Interviewer: The target is cytidine deaminase: MKELAGKIKLTEKEISDYIDEANETLDRAYVPYSKFPVAALLIDQNGKKFKGVNVENASYGVGICAERNVIPTAVTEGMKKIKLLVVTGGTPEPISPCGACRQFISEFSDKDTVIILTNRDKKYKIWSIDELLPYSFGPEDL

The starting design is a 70-residue minibinder: NKKKKLRKIRKLLKNLRQDIREGKKGLRYINGLYEKGEIDFEAYEYRTFLVIASVKEFYEIVKELIKKIL

Where do they meet?

Designer: Binder helix 1 runs past target Y135, D141 and G99. Helix 2 reaches from the target's Y33 and S34 loop, past Y60, to A100 and F137. All structures and outcomes here are computed; none is measured. Each round is compared with the parent, the best design so far.

Interviewer: The first round is E45I, in helix 2. What happens?

Designer: Predicted binding is essentially unchanged. E45 only grazes target Y60, and isoleucine finds no lasting partner, so the added hydrophobic surface seems to go unused.

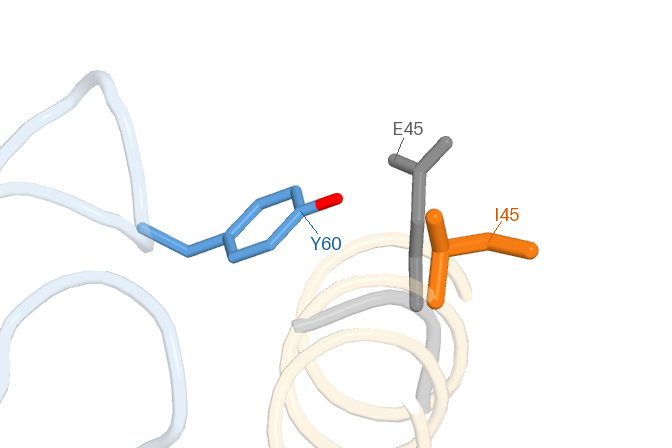
E45I beside target Y60, with the old side chain gray, the new one orange and target residues blue. Each close-up shows one of several predicted models, with close polar atoms joined by dashes; the text counts only contacts that most of the models share.

Interviewer: And E57M, in the same helix?

Designer: Predicted binding stays level. Methionine keeps the contact with target A100 but gives up glutamate's salt bridge to target R68, which appears dispensable.

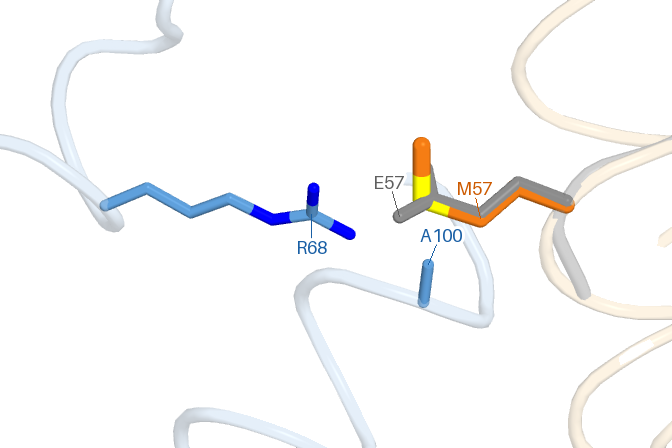
E57M with target R68 and A100.

Interviewer: What about Y46R/R47L?

Designer: The pair weakens predicted binding. R46 still lies against target Y33, S34 and Y60 but loses E56. L47 stays against target S34 and F36, but its hydrocarbon side chain cannot make arginine's hydrogen bond to the S34 backbone. Either replacement could be responsible, and the parent stays.

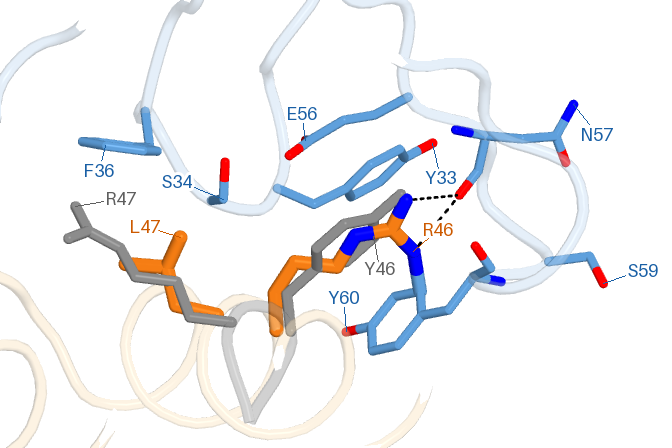
Y46R/R47L among target Y33, S34, F36, E56 and Y60.

Interviewer: How does K8D fare, in helix 1?

Designer: It makes no real difference to predicted binding. Lysine's salt bridge to target D141 disappears, and aspartate engages nothing consistently. This charge pair also seems to count for little.

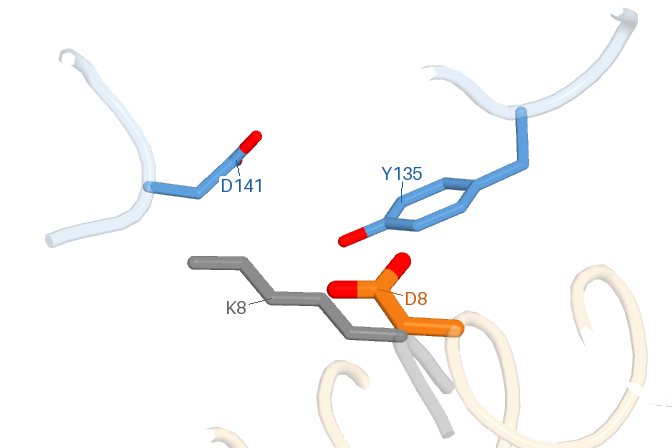
K8D near target Y135 and D141.

Interviewer: Next is F58Q/I69E, both in helix 2.

Designer: Predicted binding is weaker. F58 rests on target G99, where glutamine makes only glancing contact, and E69 loses isoleucine's contact with target F137. Binder D19 also loses its hydrogen bond to the G99 backbone. Swapping hydrophobic side chains for polar ones may loosen the fit, though their shares cannot be separated.

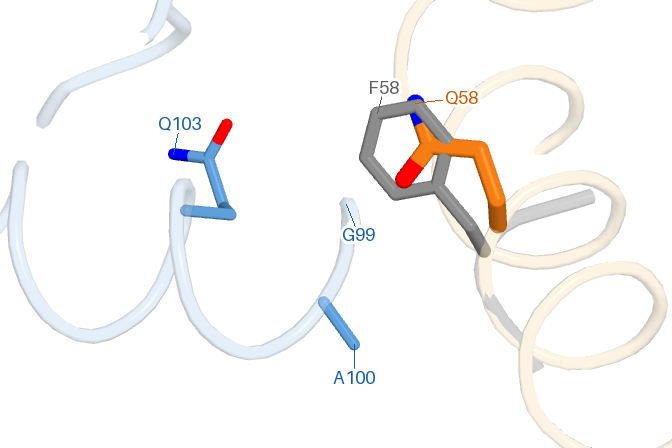
F58Q with target G99, A100 and Q103.

Interviewer: And I69T alone?

Designer: Predicted binding holds steady. The smaller threonine just brushes target F137, while binder L12 comes into contact with that ring, perhaps compensating.

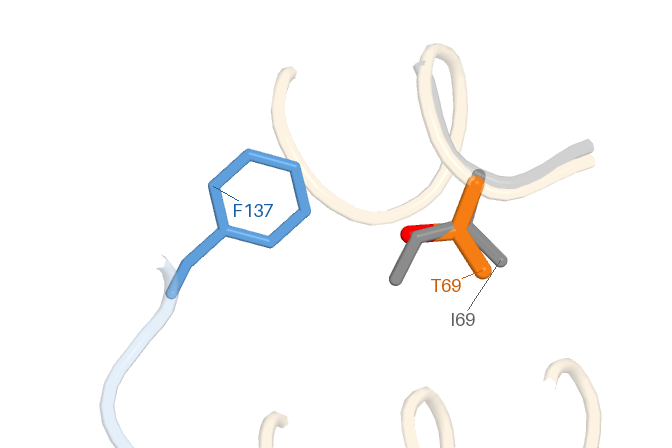
I69T beside target F137.

Interviewer: What does I61L do?

Designer: It leaves predicted binding about the same. Isoleucine touches target A100, whereas leucine, branched farther from the backbone, meets target Q103, and binder F58 picks up A100. Either hydrophobic shape seems acceptable.

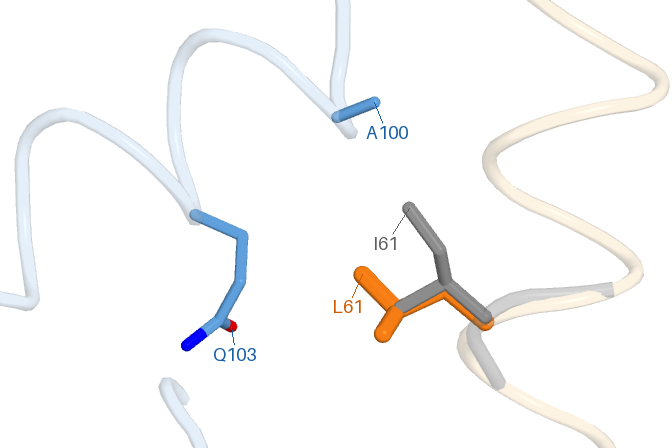
I61L with target A100 and Q103.

Interviewer: Back in helix 1, K14R?

Designer: Predicted binding hardly moves. Lysine has no regular partner, while arginine lies against target Y135 and hydrogen-bonds to it. A new contact need not be a net gain.

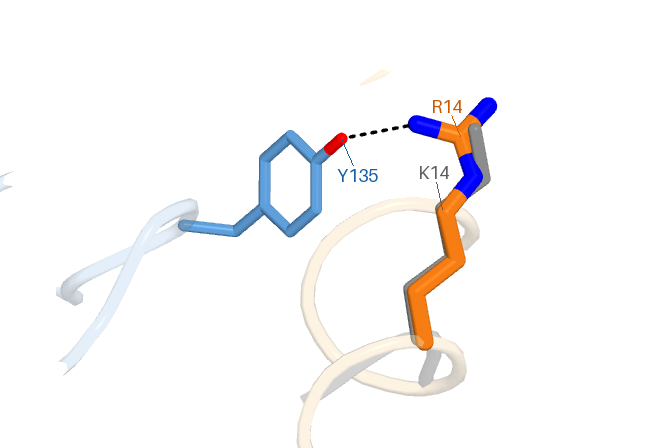
K14R beside target Y135.

Interviewer: What about E45W?

Designer: There is no appreciable change in predicted binding. Tryptophan's broad ring settles against target Y60, which glutamate hardly reaches, yet it does no better than isoleucine. The parent is still the starting design.

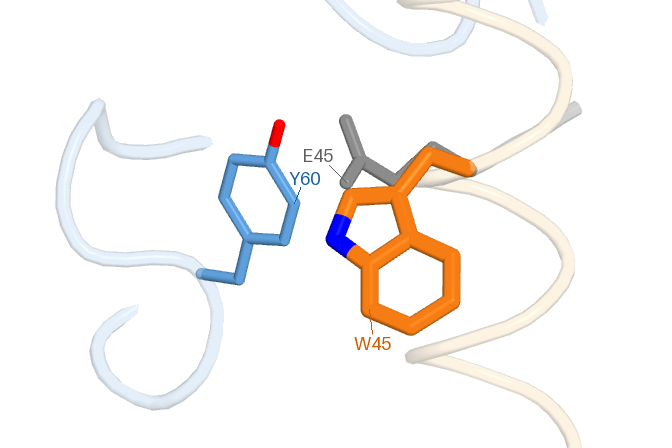
E45W beside target Y60.

Interviewer: And its neighbour, Y46V?

Designer: Predicted binding is stronger, and this becomes the parent. Valine keeps tyrosine's contacts with target Y33, S34 and Y60, while dropping the contact with E56 and a hydrogen bond to the N57 backbone. Those losses do not explain a gain. Possibly a compact hydrophobic group fits here more easily than a long side chain.

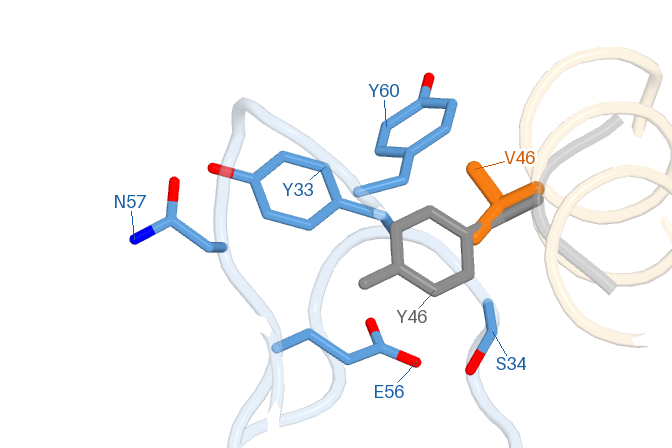
Y46V among target Y33, S34, E56, N57 and Y60.

Interviewer: Next comes L12R/D40L, in helix 1 and a loop.

Designer: Predicted binding is much weaker. L12 rests against target Y135; arginine instead hydrogen-bonds to that residue's backbone and takes over the salt bridge to target D141 from binder K8. Position 40 stays clear of the target either way. Losing hydrophobic contact at 12 or unsettling the binder's loop could be the cause, but neither is tested alone.

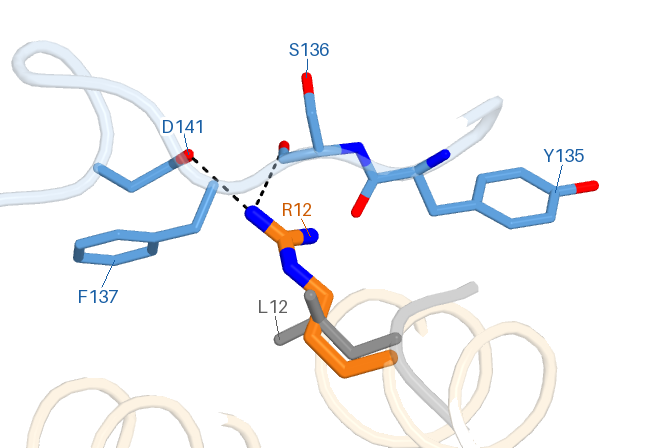
L12R with target Y135, S136, F137 and D141.

Interviewer: What of V46Y/F58L?

Designer: This gives weaker predicted binding. Tyrosine regains its contacts with target E56 and N57, and leucine sits on target G99 as phenylalanine does. Undoing Y46V could account for the decline by itself, so we learn little about L58. V46 and F58 stay.

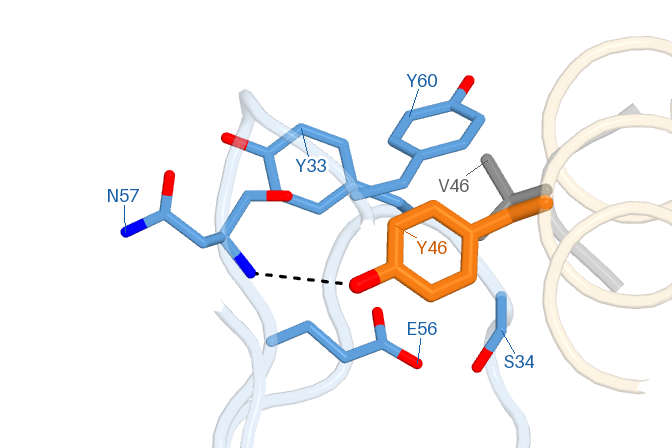
V46Y among target Y33, S34, E56, N57 and Y60.

Interviewer: And E22Q, in helix 1?

Designer: Predicted binding is about level. Glutamate only skims target S96. Glutamine, whose amide both donates and accepts hydrogen bonds, links to the target backbone at S96 and P97 and to the S96 and R102 side chains. Even so, the parent stays.

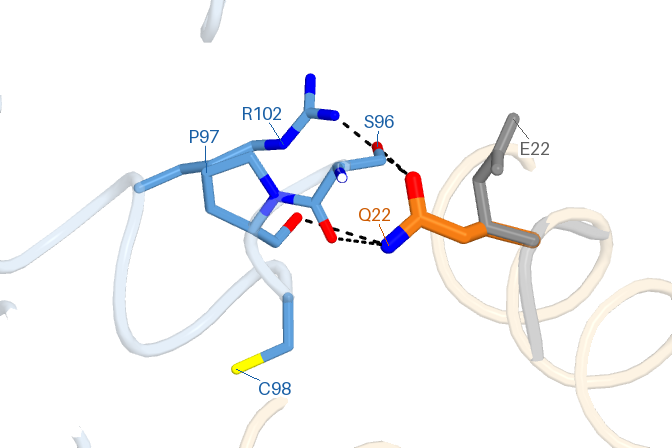
E22Q with target S96, P97, C98 and R102.

Interviewer: What if it comes as K11S/E22Q?

Designer: Then predicted binding is stronger, and both are carried forward. Q22 forms the same hydrogen bonds. Serine keeps lysine's contact with target Y135 and adds a hydrogen bond to the target's P134 backbone. Binder N15 switches its backbone partner from Y135 to P134, and binder K8 reaches the target's S136 backbone. Since E22Q alone is neutral, the gain seems to need S11, which may let the helix settle against this loop, with or without help from Q22.

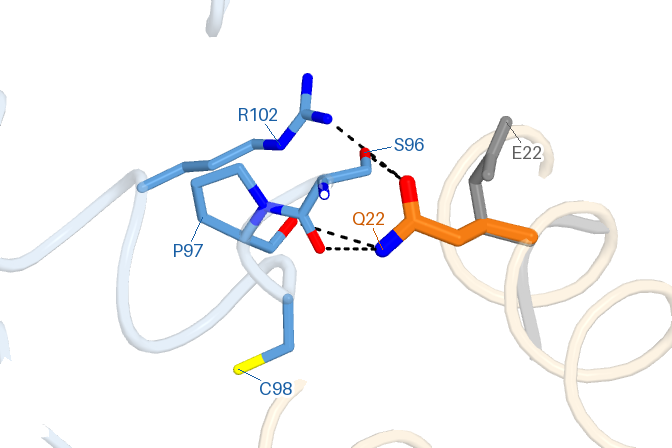
E22Q with target S96, P97, C98 and R102.

Interviewer: How about E42R, in helix 2?

Designer: Predicted binding is much as before. Glutamate lies against target Y33, while arginine only brushes Y33 and Y60. This position seems indifferent to the charge reversal.

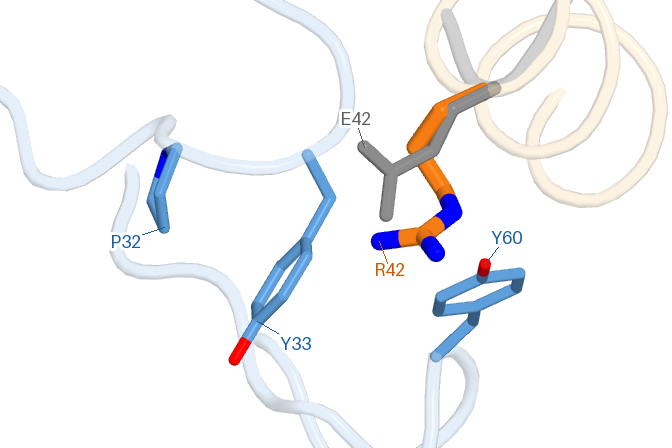
E42R near target P32, Y33 and Y60.

Interviewer: And A43L, next door?

Designer: Predicted binding weakens, so alanine stays. Leucine extends alanine's contact with target S34 to K35. But binder R47 loses target F36, F49 loses target G61, and S11 loses its hydrogen bond to target P134. The extra bulk may nudge the whole binder out of position.

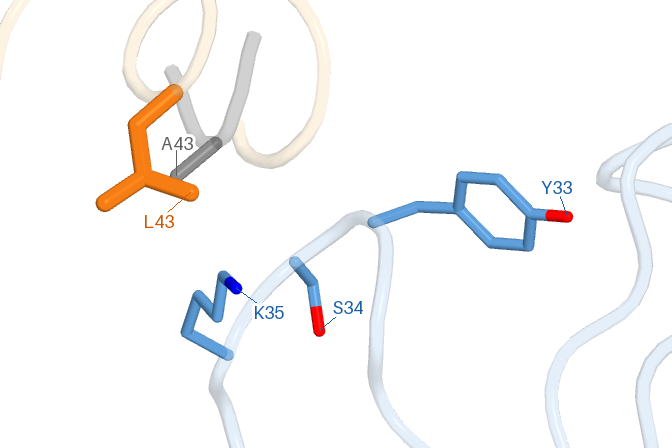
A43L with target Y33, S34 and K35.

Interviewer: What does L65S bring, farther along helix 2?

Designer: Stronger predicted binding, making it the new parent. Serine touches target F137 as leucine does, and binder L12 now reaches that ring too. The smaller side chain may make room for F137 between the helices, although L12 gains the same contact with I69T to no benefit, so that contact alone is not the explanation.

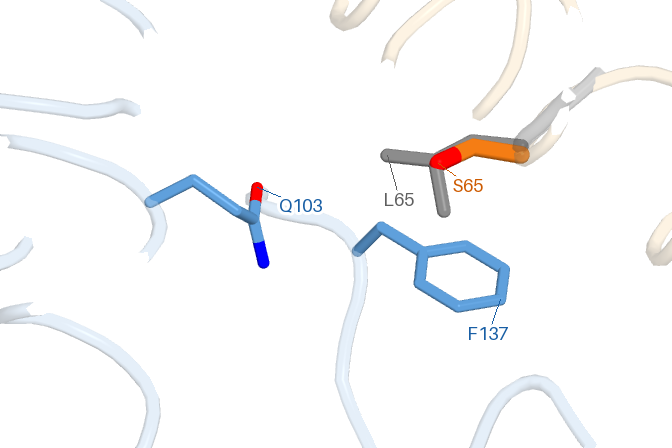
L65S with target Q103 and F137.

Interviewer: And S54G, in the same helix?

Designer: Predicted binding shows little change. Glycine has no side chain and loses serine's contact with target C98, while binder R7 picks up target Y135. S54 stays, but looks inessential.

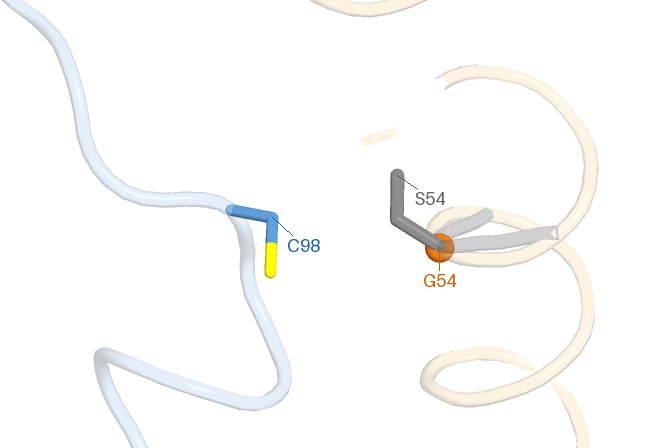
S54G beside target C98.

Interviewer: What about K8H, in helix 1?

Designer: Predicted binding is stronger, and the replacement is kept. In this parent, lysine forms salt bridges with target E140 and D141. Histidine gives those up, keeps the contacts with target Y135 and D141 and the hydrogen bond to the S136 backbone, and adds one to the Y135 backbone. Together with the neutral K8D on an earlier parent, this suggests that fitting the loop matters more than charge.

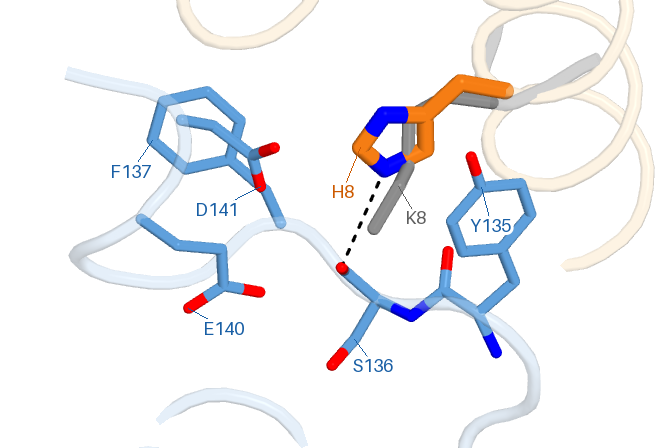
K8H with target Y135, S136, F137, E140 and D141.

Interviewer: Which design is best overall?

Designer: That one, carrying K8H/K11S/E22Q/Y46V/L65S. Its predicted binding is far stronger than the starting design's, and its interface is modelled with confidence.

Its sequence is: NKKKKLRHIRSLLKNLRQDIRQGKKGLRYINGLYEKGEIDFEAYEVRTFLVIASVKEFYEIVKESIKKIL

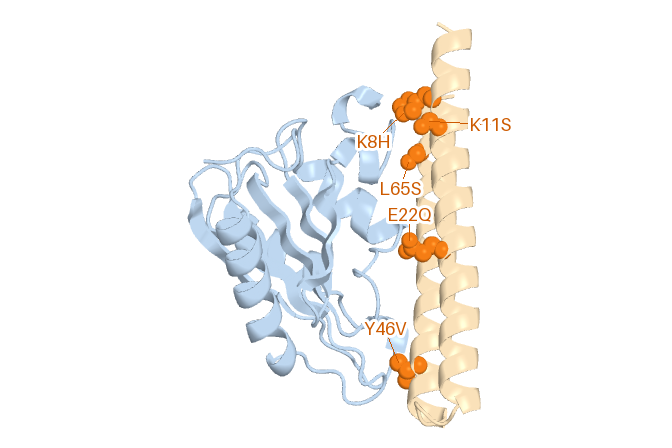
The final complex, with the target pale blue, the binder pale orange and side chains that differ from the start as orange spheres.

Interviewer: So what does this target want from a binder?

Designer: On helix 1, the predictions favor polar side chains that reach the target's backbone: histidine at 8 for Y135 and S136, and serine at 11, alongside N15, for P134. Binder D19 and Q22 continue the pattern at target G99, S96 and P97, though Q22 brings no gain alone.

On helix 2, they favor compact side chains: alanine at 43 against target S34, valine at 46 among target Y33, S34 and Y60, and serine at 65 beside target F137. They also support keeping the hydrophobic L12 near F137, F58 over G99 and the hydrogen-bonding R47 at S34, although these are only replaced in pairs.

They argue against bulk at 43, tyrosine at 46, and the combinations Y46R/R47L, F58Q/I69E and especially L12R/D40L. Salt bridges from 8 and 57 appear optional, and extra contacts from 14 or 45 earn nothing. Overall, the predictions favor a close fit to the target's loops over larger side chains or more charge pairs.